User: A loop tyrosine, lying beside a proline and a tryptophan, marks this site on chloroplastic pyridoxal reductase (PLR1) from Arabidopsis thaliana. How does this 98-residue minibinder meet it?

Target: CSNNTSNITTFKPLKLPLFWPWQKVKMGPLSVSPMGFGTWAWGNQLLWGYQTSMDDQLQQAFELALENGINLFDTADSYGTGRLNGQSERLLGKFIKESQGLKGKQNEVVVATKFAAYPWRLTSGQFVNACRASLDRLQIDQLGIGQLHWSTASYAPLQELVLWDGLVQMYEKGLVRAVGVSNYGPQQLVKIHDYLKTRGVPLCSAQVQFSLLSMGKEQLEIKSICDELGIRLISYSPLGLGMLTGKYSSSKLPTGPRSLLFRQILPGLEPLLLALSEIAKKRGKTMPQVAINWCICKGTVPIPGIKSVRHVEDNLGALGWKLTNDEQLQLEYAAKESPKSMIQNIFQTR

Starting binder: SPEEVLQKLDELFKEIQEALKRHDLVAVRELLRRLWELVQRILEEAPEKGNPEAIELIARFFEIFLILVEAFEYGDADFFKLLLDELKELAQEIKRAL

Advisor: The structures are predictions, and every verdict on binding is computed from them, not measured. On binder helix 2, Trp36 and Gln40 lie against that tyrosine, target Tyr155, while Arg29 grips the target's Ile343 to Ile346 stretch. On helix 3, Glu70 hydrogen-bonds to target Trp40 and Asn44. Each round is judged against the incumbent, the best design so far.

User: What does L66Y/F72Y/Y74M do?

Advisor: Predicted affinity falls sharply, so the start remains the incumbent. On helix 3, Leu66 originally touches target Tyr118 and Trp150, Phe72 meets target Ile343 and Ile346, and Tyr74 hydrogen-bonds to target Arg258. Burying two hydroxyls and losing that bond could be costly, but the variant cannot be placed reliably, leaving the cause uncertain.

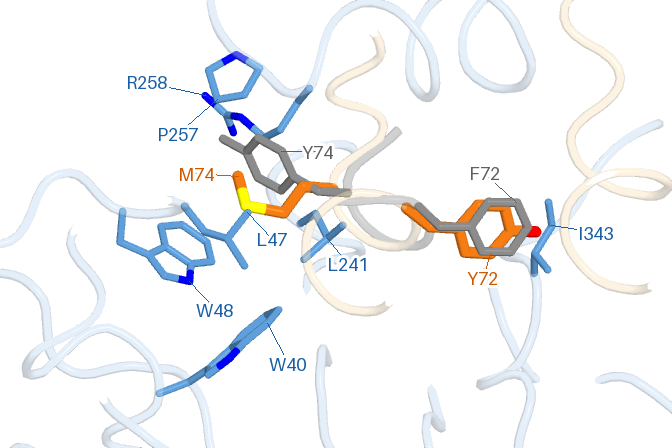
Y74M and F72Y near target Trp48, Arg258 and Ile343, with old side chains gray, new ones orange and target residues blue. Each close-up shows one of several predicted models, with close polar atoms joined by dashes; only those that persist from model to model count as bonds in the text.

User: And H23Q/Q40Y?

Advisor: Predicted affinity rises greatly, and both substitutions carry forward. In a binder loop, His23 only grazes target Gln264, whereas Gln23 bonds to it through the backbone and touches target Leu260. On helix 2, Tyr40 keeps the glutamine's contacts with target Pro119, Tyr155 and Gln159 and adds Ala156. Either change could be responsible.

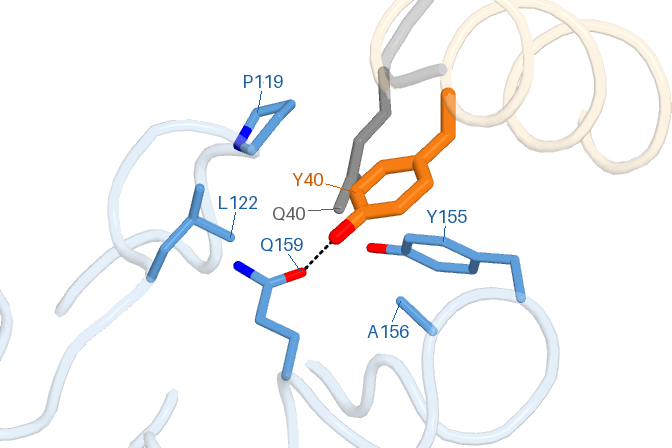
Q40Y beside target Pro119, Tyr155, Ala156 and Gln159.

User: What about V26E/A77M?

Advisor: Predicted affinity holds about level, and the incumbent stays. Binder position 26 on helix 2 hardly reaches target Ile343 with either side chain, which may explain its tolerance of charge. On helix 4, Met77 keeps alanine's contact with target Leu260 and adds a backbone hydrogen bond to target Pro257, without evident benefit.

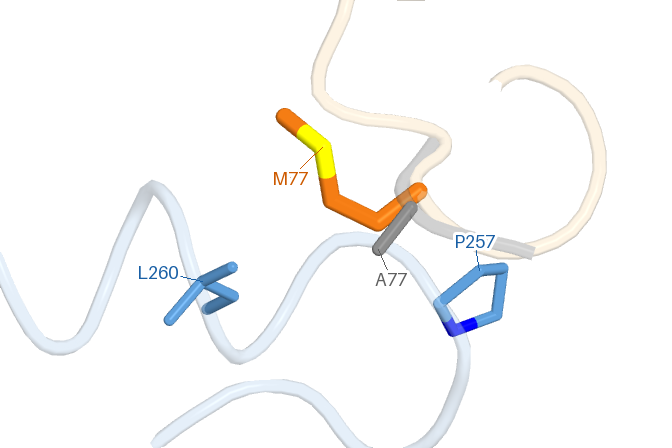
A77M beside target Pro257 and Leu260.

User: How does V26D/W36F fare?

Advisor: There is little change in predicted affinity, so neither is kept. Binder Asp26 remains peripheral. On helix 2, Phe36 retains target Tyr155 and Phe347, but loses tryptophan's hydrogen bond to Tyr155 and its reach to target Pro119 and Trp150. New contacts from binder Leu20 and Leu25 to target Leu260 may compensate.

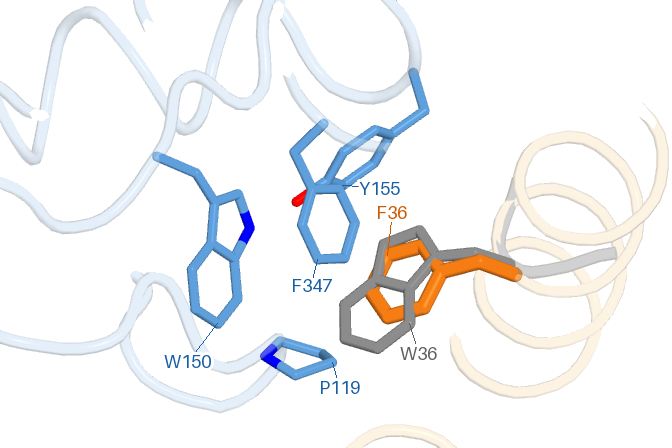
W36F among target Pro119, Trp150, Tyr155 and Phe347.

User: What comes of Q23F/L43F?

Advisor: A slight rise in predicted affinity makes this the incumbent. Loop residue Phe23 still rests on target Leu260, though without the backbone bond to target Gln264. On helix 2, Phe43 extends leucine's contact with target Pro119 to Trp120. Broader nonpolar coverage plausibly helps, but the two contributions cannot be separated.

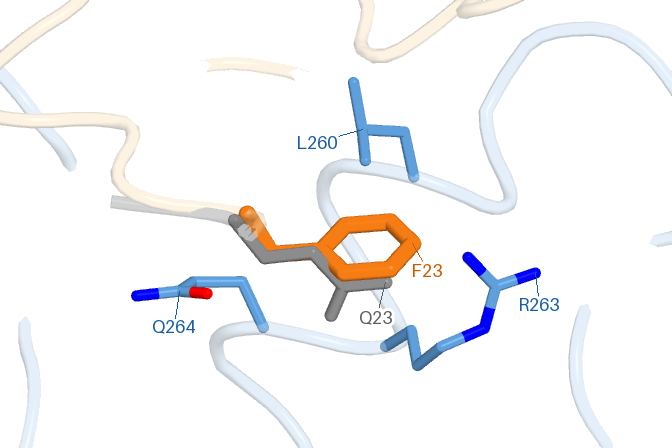
Q23F near target Leu260, Arg263 and Gln264.

User: And W36L/E70D?

Advisor: Predicted affinity is essentially unchanged, and the incumbent stands. Binder Leu36 touches target Tyr155 and Phe347, giving up target Trp150 and the bond to Tyr155. The shorter binder Asp70 loses glutamate's hydrogen bonds to target Trp40 and Asn44. Binder Arg33 gains bonds to the target backbone, possibly offsetting these losses.

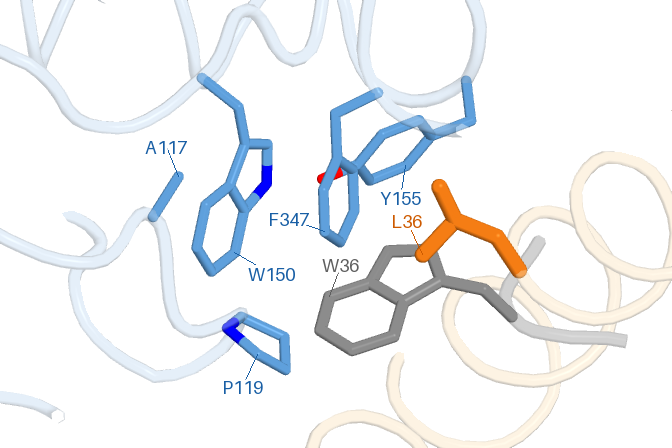
W36L among target Trp150, Tyr155 and Phe347.

User: What happens with Y40H/E73F?

Advisor: Predicted affinity falls, and the pair is dropped. Binder His40 loses tyrosine's hydrogen bond to target Gln159. On helix 3, Phe73 trades glutamate's bond to target Asn345 for contacts with target Trp40, Gln209, Tyr236 and Leu241. The added packing apparently fails to repay the lost polar interactions.

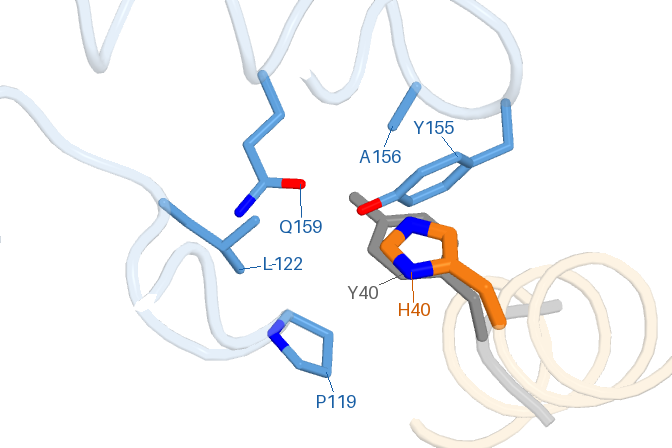
Y40H beside target Pro119, Tyr155, Ala156 and Gln159.

User: How about Y40N/A77I?

Advisor: This round leaves predicted affinity about where it is, so neither carries forward. Binder Asn40 keeps target Pro119 and Tyr155 but loses Ala156 and Gln159, while binder Ile77 leaves target Leu260 and merely brushes Pro257. That suggests the Gln159 bond is dispensable and may not explain the previous fall.

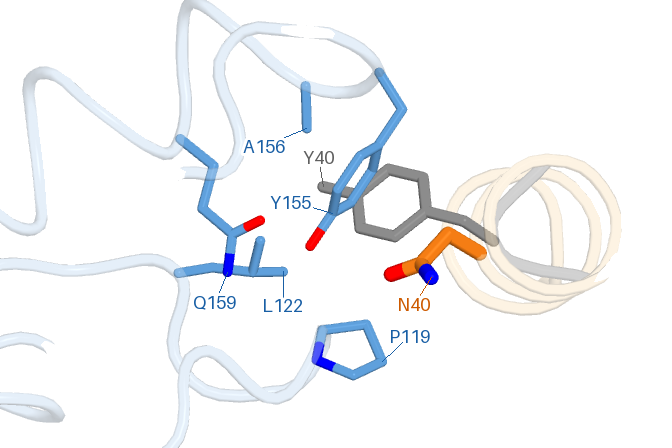
Y40N beside target Pro119, Tyr155, Ala156 and Gln159.

User: What does I67R do?

Advisor: Predicted affinity rises, and Arg67 joins the incumbent. On helix 3, the isoleucine scarcely reaches target Leu46. Arginine lies against target Thr81 and hydrogen-bonds to the backbone of target Ser78 and Gly80. This lone substitution earns the credit, probably because its long side chain delivers donors to the loop's carbonyls.

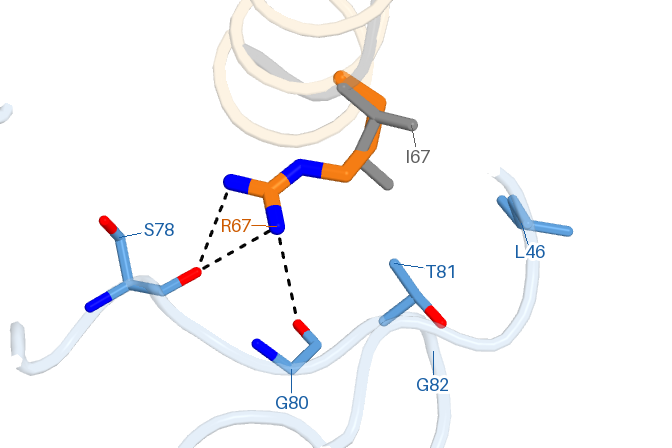
I67R near target Leu46, Ser78, Gly80 and Thr81.

User: And Y40W/F62W/E70W?

Advisor: The fall in predicted affinity is large, and none is kept. Binder Trp40 bonds to the backbone of target Tyr155 instead of Gln159. On helix 3, Trp62 adds target Tyr118 to phenylalanine's contacts, while Trp70 loses the bonds to target Trp40 and Asn44. The Asp70 variant loses those too without a fall, so crowding by three bulky rings seems a likelier cause.

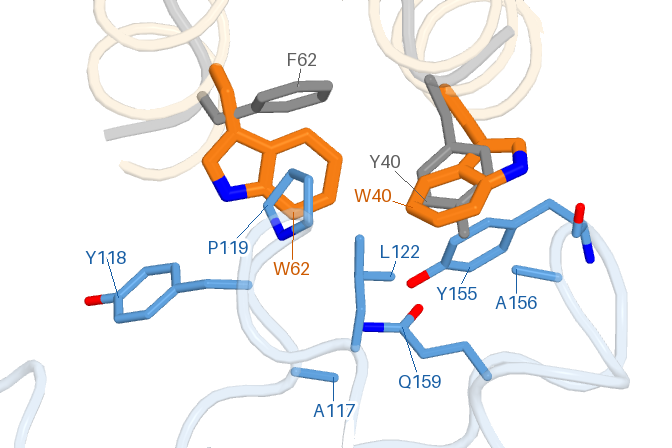
Y40W and F62W near target Tyr118, Pro119, Tyr155 and Gln159.

User: What about F65W/D76I/F79G?

Advisor: Predicted affinity falls, leaving the incumbent in place. On helix 3, Trp65 keeps target Ile346 and adds Phe347, but binder Leu32 loses Ile346. Loop residue Ile76 exchanges target Pro257 for Leu46. On helix 4, Gly79 gives up phenylalanine's hold on target Leu46 and Leu47, and may also loosen the helix. Any of these could contribute.

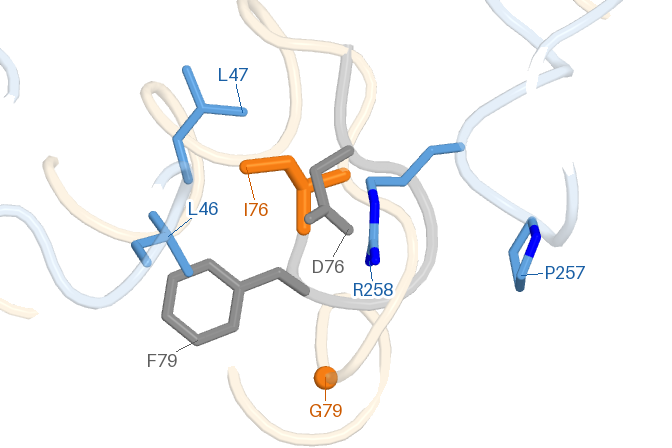
D76I and F79G near target Leu46, Leu47 and Pro257.

User: How does A71V/F79M compare?

Advisor: Predicted affinity hardly moves, so the incumbent remains. On helix 3, Val71 reaches target Leu47 more fully than alanine does, while binder Met79 releases that leucine and keeps target Leu46. These nonpolar changes may balance, although binder Glu70 also loses its bond to target Trp40.

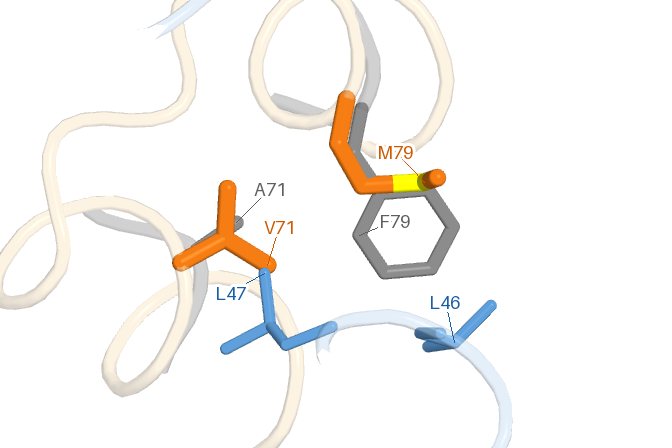
F79M and A71V beside target Leu46 and Leu47.

User: And R33L/A59E/F79A?

Advisor: Predicted affinity rises, and all three carry forward. On helix 2, Leu33 replaces arginine's bond to the backbone of target Ile346 with nonpolar contact on target Phe347. On helix 3, Glu59 touches target Trp120 as alanine does, while binder Ala79 keeps only target Leu46. Binder Arg41 also gains a bond to the backbone of target Tyr155. Leucine against an aromatic ring is a plausible gain, but no substitution is isolated.

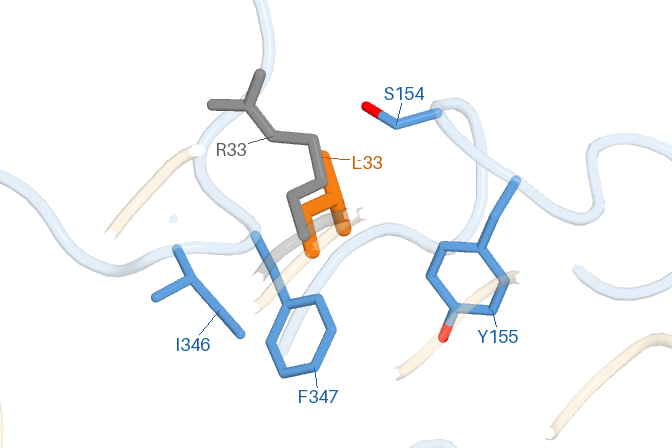
R33L near target Tyr155, Ile346 and Phe347.

User: What comes of R41W/D76I?

Advisor: A fall in predicted affinity keeps both out. On helix 2, Trp41 loses arginine's bond to target Tyr155 and finds no lasting contact. Binder Ile76 touches target Leu47 and Pro257, just as aspartate does. The lost bond may matter, but both variants containing D76I fare worse, so it is also suspect.

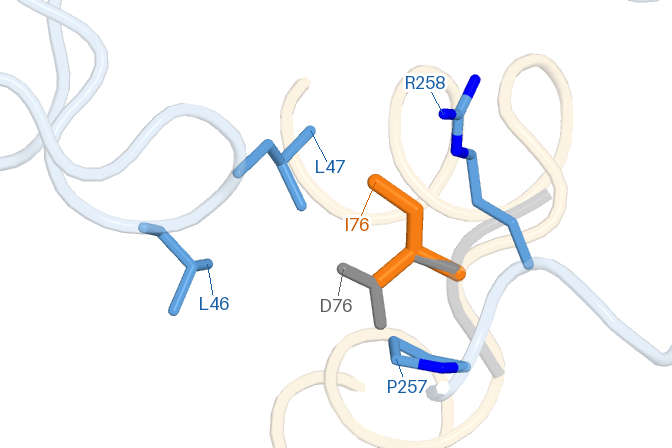
D76I near target Leu47, Pro257 and Arg258.

User: Which design is best overall?

Advisor: The one carrying H23F/R33L/Q40Y/L43F/A59E/I67R/F79A, whose predicted affinity is far above the start's and whose interface is confidently modelled.

Final binder: SPEEVLQKLDELFKEIQEALKRFDLVAVRELLLRLWELVYRIFEEAPEKGNPEAIELIERFFEIFLRLVEAFEYGDADAFKLLLDELKELAQEIKRAL

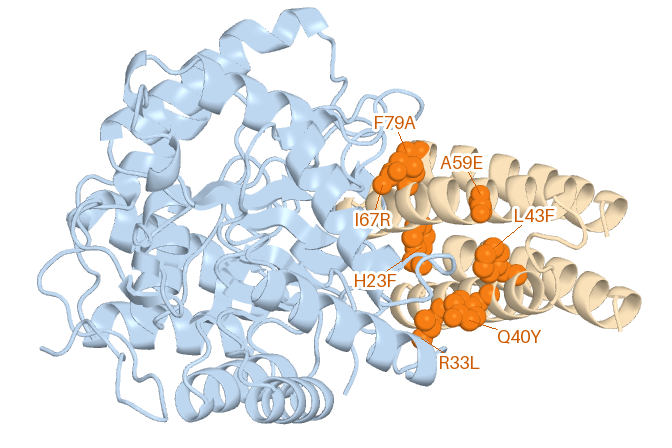
The final complex, with the target pale blue, the binder pale orange and side chains that differ from the start as orange spheres.

User: What does this target want from a binder?

Advisor: The predictions favor broad nonpolar coverage of its loops. Binder aromatics at 36, 40, 43 and 62 cover target Pro119, Trp120 and Tyr155, although variants with smaller residues at 36 or 40 can hold level. Binder Leu32, Leu33, Phe65, Val69 and Phe72 surround target Ile346 and Phe347, while binder Phe23 covers target Leu260.

They also favor long polar side chains that reach the target backbone, most clearly binder Arg67, with Arg29 and Arg41 in similar roles. Binder position 26 tolerates acids, and 79 needs no ring.

The combinations to avoid in the binder are tryptophans at 40, 62 and 70 together, and tyrosines at 66 and 72 with methionine at 74. Phe73, Trp41, Trp65, Ile76 and Gly79 also warrant caution, though each lowers predicted affinity in company and is never examined alone.